User: The target is a DUF4303 domain-containing protein from Streptomyces: MSFDWAGLEQAVQDQLTGFVRRMRAEHPDDRLYAAALHAFHAETGSVIAWPLVGVAGERAVASAAGDRFTPGELRWSPADWPWQLDPGPAEDAWAARLEEAATADGGRRWEPVHARYLRTVVPPCPWARAPAS
The starting antibody Fv is: VH: EVQLQESGPSLVKPSQTLSLTCSVTGDSFIYYYLSWIRKFPGNKLEYMGYIKYNGSTEYHPSLKSRISITRDTSKNQHYLQLSSVTTEDTATYYCANSRMEYWGEGTLVTVSA VL: DIVLTQSPATLSVTPGDSVSLSCRASQSVLKLLHWYQQKSHESPRLLIKYASTLMSGIPSRFSGSGSGTDFTLSINSVETEDFGMYFCQQSFSYLFTFGGGTKLEIK

This is the structural model for those sequences.
Amino acid sequence: MSFDWAGLEQAVQDQLTGFVRRMRAEHPDDRLYAAALHAFHAETGSVIAWPLVGVAGERAVASAAGDRFTPGELRWSPADWPWQLDPGPAEDAWAARLEEAATADGGRRWEPVHARYLRTVVPPCPWARAPAS
Amino acid sequence: EVQLQESGPSLVKPSQTLSLTCSVTGDSFIYYYLSWIRKFPGNKLEYMGYIKYNGSTEYHPSLKSRISITRDTSKNQHYLQLSSVTTEDTATYYCANSRMEYWGEGTLVTVSA
Amino acid sequence: DIVLTQSPATLSVTPGDSVSLSCRASQSVLKLLHWYQQKSHESPRLLIKYASTLMSGIPSRFSGSGSGTDFTLSINSVETEDFGMYFCQQSFSYLFTFGGGTKLEIK
Repeated sequence: MSFDWAGLEQAVQDQLTGFVRRMRAEHPDDRLYAAALHAFHAETGSVIAWPLVGVAGERAVASAAGDRFTPGELRWSPADWPWQLDPGPAEDAWAARLEEAATADGGRRWEPVHARYLRTVVPPCPWARAPAS
Repeated sequence: EVQLQESGPSLVKPSQTLSLTCSVTGDSFIYYYLSWIRKFPGNKLEYMGYIKYNGSTEYHPSLKSRISITRDTSKNQHYLQLSSVTTEDTATYYCANSRMEYWGEGTLVTVSA
Repeated sequence: DIVLTQSPATLSVTPGDSVSLSCRASQSVLKLLHWYQQKSHESPRLLIKYASTLMSGIPSRFSGSGSGTDFTLSINSVETEDFGMYFCQQSFSYLFTFGGGTKLEIK
């Protein structure tokens, strides 16, 4: 299998860093404390979707919590953060090439390819303990 | 929900620059790439280009020398400029998010002497 | 450039008929083929993404199939609101391209 894993990892990293830079530029009065990929979907072993990127700012998360939540409840919940980046065509093309690789050879490649994909985009809680930036 | 609306002049003379604005409202917490698409008389659709959240752009190769897509993040507006227009640029112009799930209403631009 | 060829150019049917619209790509686009509907004086509306995923709010009489180079949009039991133009679009590689469209009209 010759899938371009280095390219995938770079694409993920470029997306994360680019969105963090955009959020710093648009919200200079907020303290950003986390960024994460989330919203993965693989229901039947035949579909790979590119995740959303969330970015958390202290003021933005507190404001989004409002009366419904404590700030602590949202602090490490990427899906509930107010600043989200939806994937675009380039990310969709990466997901489609990866899905093709994972479903090749009659689907025998699914488990190892999908497991490596998950290690690339959903590392166990690297963002859960991020210090103040 | 994201809402998009195009605005700008409906008539442009040949050799001038066509300038359109896309105003984006609605779900301000989700960022998208912003695309421009046009529909010619005769129902042909052409993808013109996009601008990403980080400001980088990709353009239709045949338009690359004449097109500029830019944005003003403080106004949540995106701009299309197409220079040196001819009557062949007469079309309805749309802005859309990167996956073209949300489209503006479209604005007809006629290029005529 | 990836050329998308749609056929037929026009399809005349009576409400209640079931129809299939074809889109053929000049090279494989994997599943990155999308279907749009455009009625007179309206903006395009995305019906189906990634060849077969029906968008929220689109009636279940619409379905899509195919991968690679050959794709089909199917409408079971056409209703009067379904008449209009149908376009396929690929997002596999830049430049993104559209098919020439199929006009679905009342017989």
How does it sit on the target?

Model: All structures and outcomes here are computed predictions, so real binding may differ. Numbering is sequential along each chain; H: and L: mark the binder's heavy and light chains, and unprefixed residues are the target's.

H:Tyr33, H:Ser98 and L:Phe96 surround Pro89. H:Arg99 forms salt bridges with Asp86 and Asp92, while H:Tyr53 lies against Gly18, Phe19 and Leu85. L:Leu30, L:Lys31, L:Leu32 and L:Tyr50 follow the helix from Asp92 to Glu100.

User: H:p.Met100Gly removes a side chain with no steady target contact. Does it improve predicted binding?

Model: Yes, an improvement, and it becomes the running best. Glycine makes no steady contact either, but H:Thr73 now meets Glu26. The effect may be indirect, through loop flexibility.

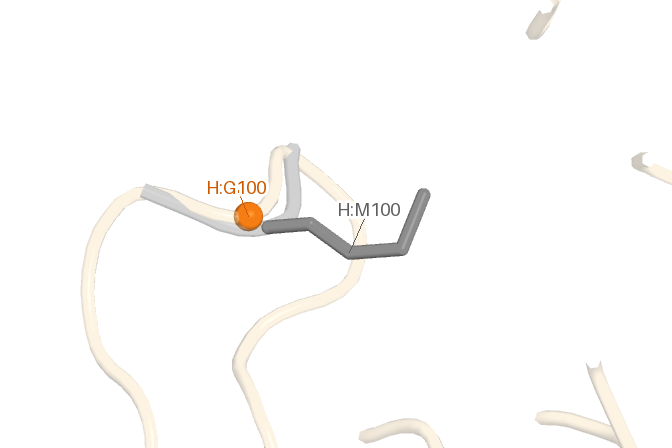
H:p.Met100Gly is shown with the old side chain gray and the new residue orange; target residues, blue in close-ups, are too distant to appear. Throughout, dashed lines are the polar contacts of just the one model drawn; the text counts only contacts that most of the models share.

User: H:Phe29 touches Pro82 and shares a backbone hydrogen bond with Gln84; H:Arg99 touches Pro87 and pairs with Asp92. Is H:p.Phe29Trp + H:p.Arg99Met predicted weaker or stronger?

Model: Much weaker, with no reliable placement on the target. Losing the charge that pairs with Asp92 is a plausible cause, though tryptophan's bulk may contribute.

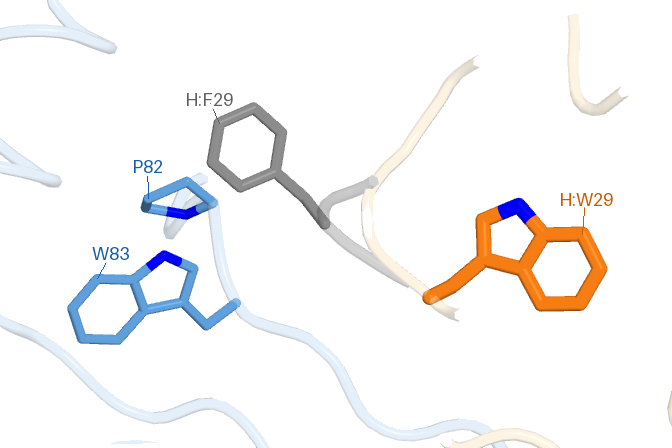
H:p.Phe29Trp is overlaid on the earlier pose beside Pro82 and Trp83.

User: H:Ser98 rests on Pro89. Does H:p.Ser98Arg weaken or strengthen the modelled association?

Model: It weakens it greatly, leaving the pose uncertain. A long, charged side chain probably suits the nonpolar proline ring poorly.

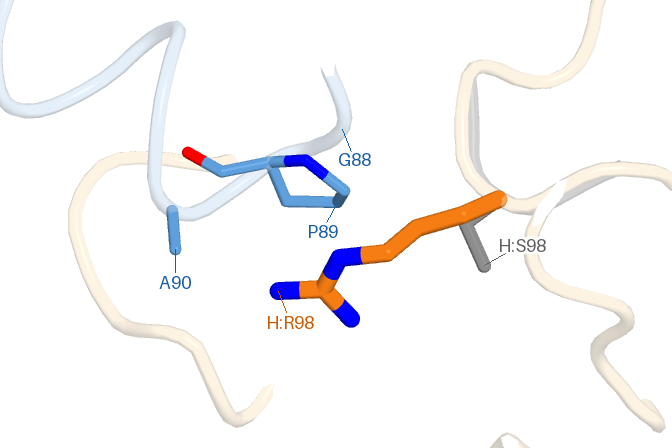
H:p.Ser98Arg is overlaid on the earlier pose beside Gly88, Pro89 and Ala90.

User: Does H:p.Phe29Ile, replacing the ring against Pro82, improve predicted binding?

Model: No, a regression. Isoleucine has no steady contact, and both it and H:Tyr31 lose their backbone bonds to Gln84. H:Ile30 gains Met23 and Glu26, suggesting a loop rearrangement that costs more than it returns.

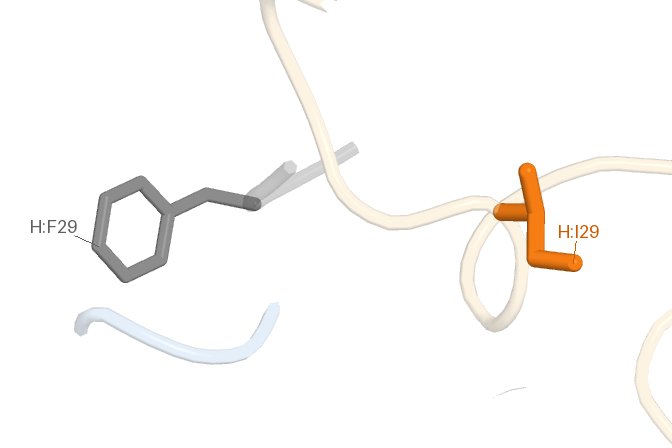
H:p.Phe29Ile is shown with the old binder overlaid on the new pose.

User: H:p.Phe29Leu + L:p.Lys31Tyr replaces that same ring and the lysine paired with Glu99. Weaker or stronger in prediction?

Model: Much weaker. L:Tyr31 touches Ala96 and Glu99 and bonds to the Ala96 backbone, but cannot form a salt bridge. H:Leu29 disengages, and H:Tyr31 loses its bonds to Glu26 and Gln84. Either substitution could be responsible.

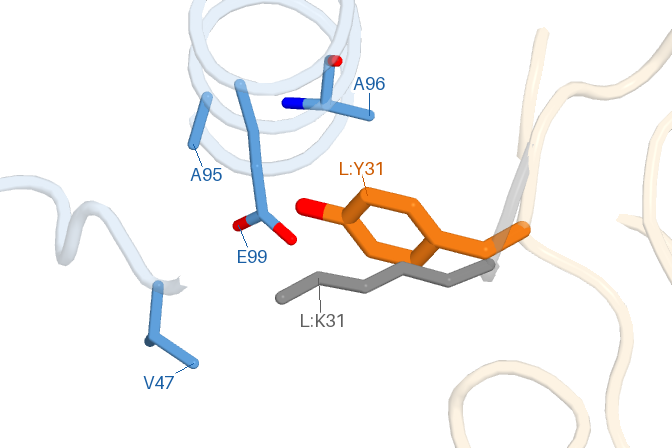
L:p.Lys31Tyr is shown with Val47, Ala95, Ala96 and Glu99.

User: H:Tyr31 touches Phe19, Arg22 and Met23 and bonds to Glu26 and Gln84; L:Leu30 covers Ala96 and Arg97. Does H:p.Tyr31His + L:p.Leu30Tyr weaken or strengthen the predicted association?

Model: It weakens it sharply, and no dependable pose emerges. Histidine may cover the hydrophobic patch less well, or tyrosine may crowd the helix.

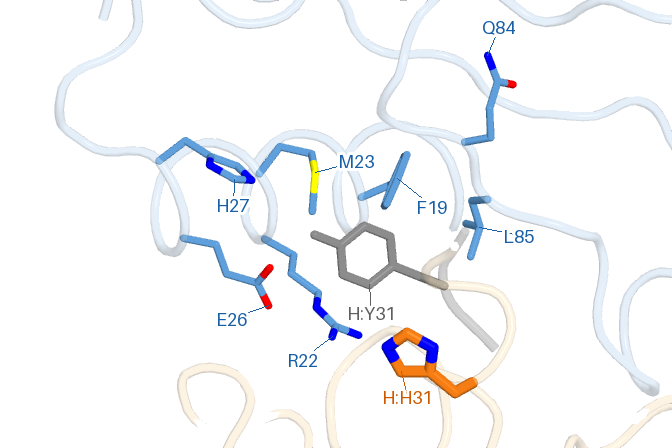
H:p.Tyr31His is overlaid on the earlier pose near Phe19, Arg22, Met23 and Glu26.

User: Does H:p.Ser98Tyr, at the serine on Pro89, improve computed binding?

Model: Yes, and it joins H:Gly100 in the running best. Tyrosine lies over Gly88 and Pro89 and hydrogen-bonds to Asp92, so ring and hydroxyl both appear useful. Elsewhere, H:Phe29 trades Pro82 for Asp86, and H:Tyr32 gains Phe19 and Met23.

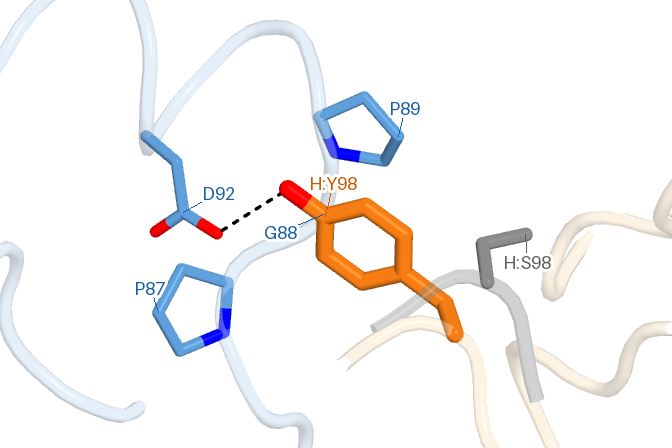
H:p.Ser98Tyr is shown with Pro87, Gly88, Pro89 and Asp92.

User: H:Tyr32 also touches Leu85 and bonds to Glu26. Is H:p.Tyr32Leu expected to be weaker or stronger?

Model: Neither, so the running best stays. Leucine touches only Asp86, but H:Tyr31 takes over Phe19, Met23 and Glu26, which probably compensates.

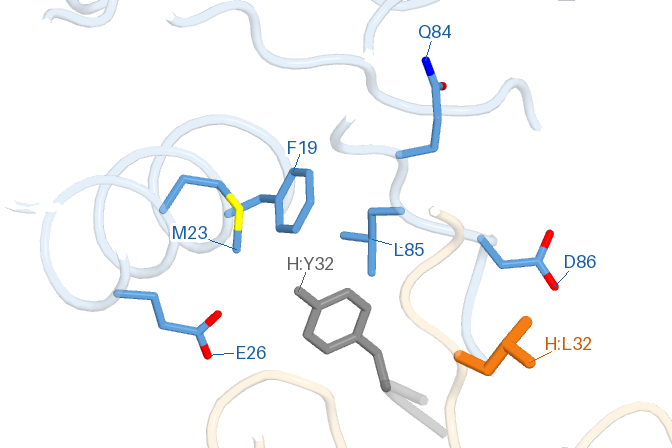
H:p.Tyr32Leu is shown near Phe19, Met23, Glu26 and Asp86.

User: H:p.Phe29Ile + H:p.Tyr32His changes that tyrosine and the ring now against Gln84 and Asp86. Does it weaken or strengthen the modelled association?

Model: It weakens it. Neither new residue holds a contact, and H:Arg99 loses its salt bridge to Asp86. H:Tyr31 picks up Phe19 and Met23, apparently without making up the difference.

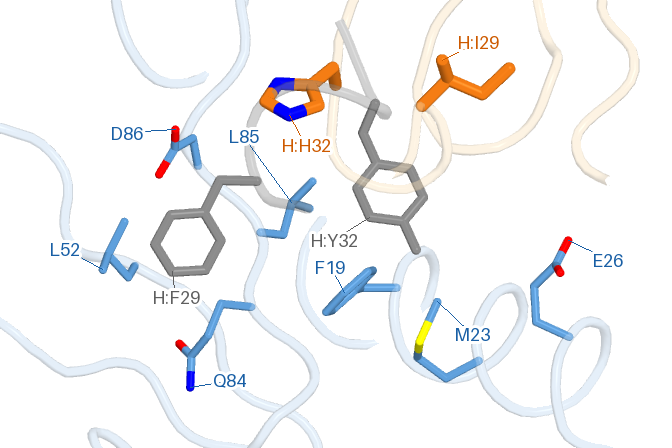
H:p.Phe29Ile + H:p.Tyr32His is shown near Phe19, Met23, Gln84 and Asp86.

User: H:p.Phe29Ile + H:p.Lys52Ala replaces the same phenylalanine and a lysine with no steady contact. Is that a predicted improvement?

Model: Yes, and both enter the running best. Neither new residue steadily touches the target, but H:Ile30 gains Met23 and Glu26 and H:Tyr31 gains Phe19, while H:Tyr32 leaves that patch. The loop may sit better, although the contacts do not clearly explain the gain. Earlier steps with H:Ile29 fare worse and H:Ala52 is untested alone, so the credit belongs to the pair.

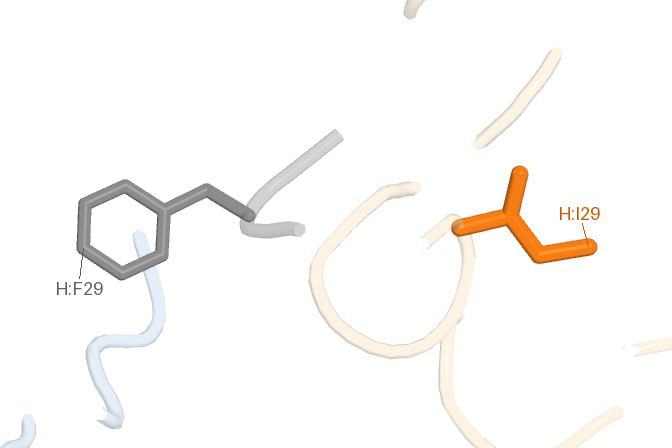
H:p.Phe29Ile is shown with the old binder superimposed on the new pose.

User: H:Tyr33 covers Gly88 and Pro89; L:Leu32 touches Asp92, Ala93 and Ala96. Weaker or stronger in prediction: H:p.Tyr33Arg + L:p.Leu32Ile?

Model: Much weaker, without a trustworthy pose. Arginine may again be a poor partner for Pro89, or isoleucine's branching may fit the helix badly; this step cannot separate them.

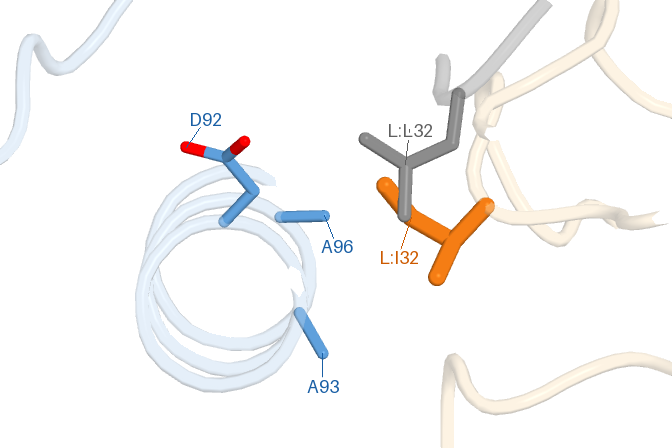
L:p.Leu32Ile is shown with Asp92, Ala93 and Ala96.

User: H:Ile30 touches Met23 and Glu26; H:Tyr98 covers Gly88 and Pro89 and bonds to Asp92. Does H:p.Ile30Tyr + H:p.Tyr98Ser weaken or strengthen the computed association?

Model: It weakens it. H:Tyr30 only grazes Asp86, and serine keeps just Pro89. The lost packing and Asp92 bond likely outweigh new hydrogen bonds elsewhere, including H:Tyr33 to Glu91.

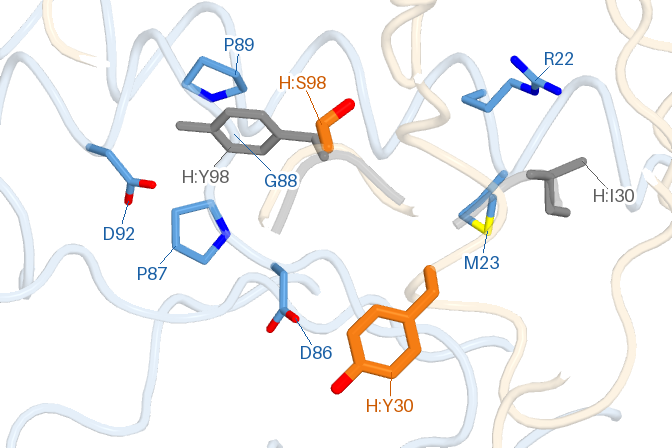
H:p.Ile30Tyr + H:p.Tyr98Ser is shown near Met23, Asp86, Pro89 and Asp92.

User: H:Tyr50 sits against Pro89. Does H:p.Tyr50Arg improve predicted binding?

Model: No, a large regression, and the binder cannot be placed with confidence. Pro89 again seems to prefer an aromatic face to a flexible, charged chain.

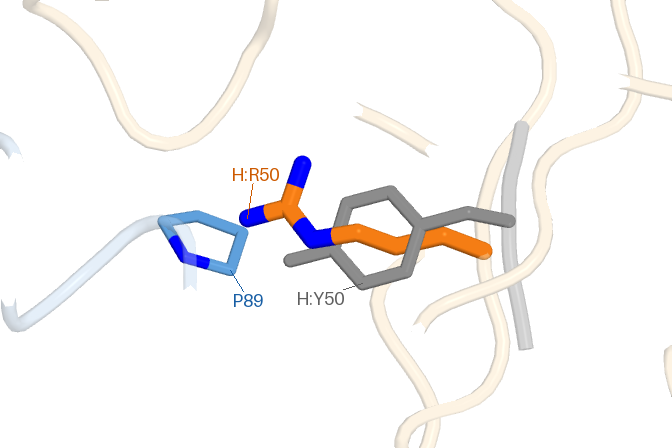
H:p.Tyr50Arg is shown with Pro89.

User: On the light chain, L:Tyr50 touches and hydrogen-bonds to Asp92. Is L:p.Tyr50Ser predicted weaker or stronger?

Model: Neither, and it is not carried forward. Serine loses the contact, perhaps tolerably because H:Tyr98 and H:Arg99 still hold Asp92.

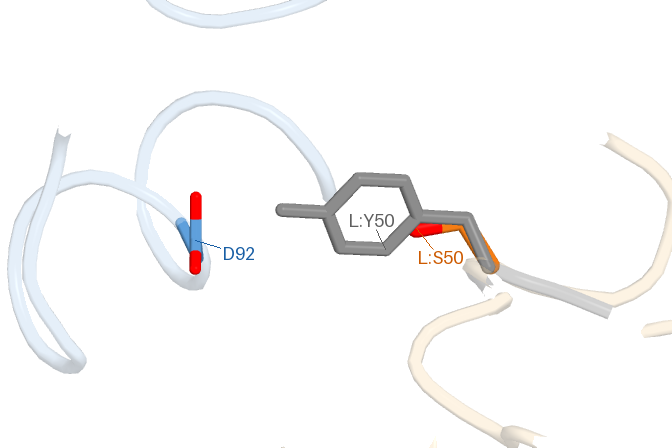
L:p.Tyr50Ser is shown with Asp92.

User: L:p.Leu32Phe + L:p.Tyr50Leu changes that tyrosine and the leucine on Asp92, Ala93 and Ala96. Does it weaken or strengthen the modelled association?

Model: It weakens it severely, leaving no convincing pose. Since L:Tyr50 can give way to serine, phenylalanine crowding the helix is a reasonable suspicion, but neither substitution is isolated.

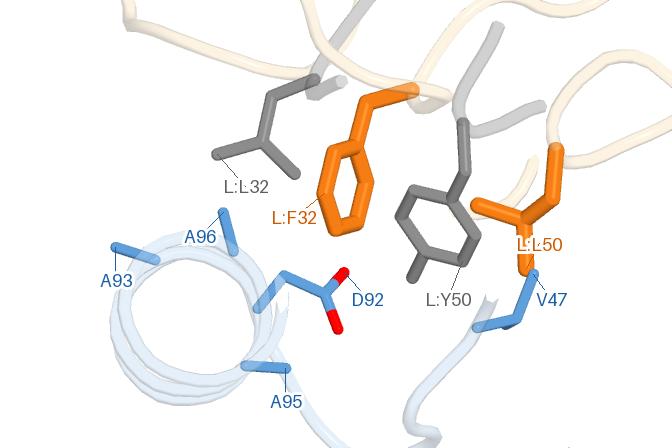
L:p.Leu32Phe + L:p.Tyr50Leu is shown near Asp92, Ala93 and Ala96.

User: Does H:p.Tyr50His, changing the ring against Pro89, improve expected binding?

Model: No, a large regression. Histidine only brushes Pro89, and H:Tyr53 loses its bond to the Phe19 backbone. Taken with the arginine result, this suggests the position needs a broad, largely nonpolar ring.

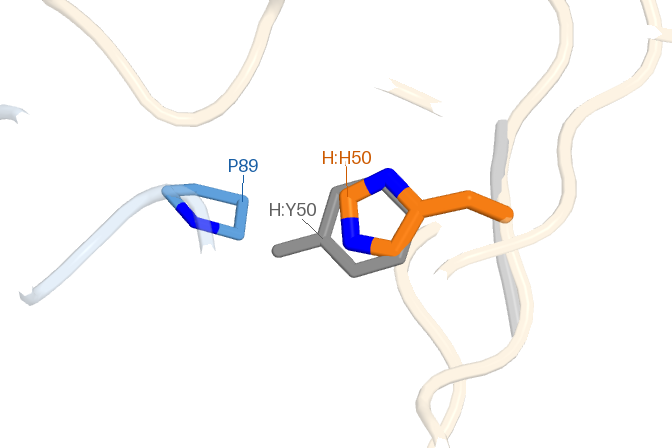
H:p.Tyr50His is shown with Pro89.

User: H:p.Tyr98Ser alone replaces the tyrosine on Gly88, Pro89 and Asp92. Weaker or stronger in prediction?

Model: Much weaker. Only the Pro89 contact survives there, supporting the value of tyrosine's reach. The drop is milder when H:Tyr30 accompanies it, which the contacts do not explain.

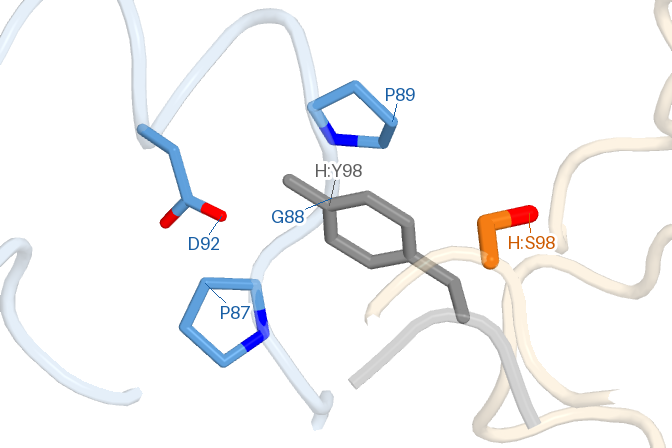
H:p.Tyr98Ser is shown with Pro87, Gly88, Pro89 and Asp92.

User: Which design is best overall?

Model: The one carrying H:p.Phe29Ile + H:p.Lys52Ala + H:p.Ser98Tyr + H:p.Met100Gly, with a confidently modelled interface and far better predicted binding than the start: VH: EVQLQESGPSLVKPSQTLSLTCSVTGDSIIYYYLSWIRKFPGNKLEYMGYIAYNGSTEYHPSLKSRISITRDTSKNQHYLQLSSVTTEDTATYYCANYRGEYWGEGTLVTVSA VL: DIVLTQSPATLSVTPGDSVSLSCRASQSVLKLLHWYQQKSHESPRLLIKYASTLMSGIPSRFSGSGSGTDFTLSINSVETEDFGMYFCQQSFSYLFTFGGGTKLEIK

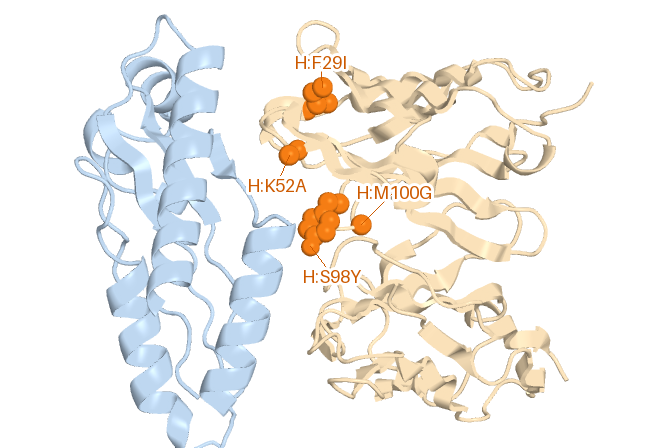
The final complex is shown with the target pale blue, the binder pale orange and the substituted side chains as orange spheres.

User: What does this target want from a binder?

Model: The predictions favor aromatic rings around Pro89: H:Tyr33, H:Tyr50, H:Tyr98 and L:Phe96, with single substitutions supporting H:Tyr50 and H:Tyr98 most directly. The favored design meets Asp92 with the H:Tyr98 hydroxyl and the H:Arg99 charge, and Glu99 with L:Lys31. It lays L:Leu30 and L:Leu32 against the helix at Ala96, and covers the hydrophobic Phe19 and Met23 patch with H:Ile30, H:Tyr31 and H:Tyr53. Support for those charged and hydrophobic positions comes only from contacts and paired substitutions.

Smaller residues away from direct contact can help, as H:Gly100 suggests, and L:Tyr50 tolerates serine. The predictions argue against arginine or smaller side chains around Pro89 and, less certainly, against removing the salt bridges or enlarging the leucines on the helix.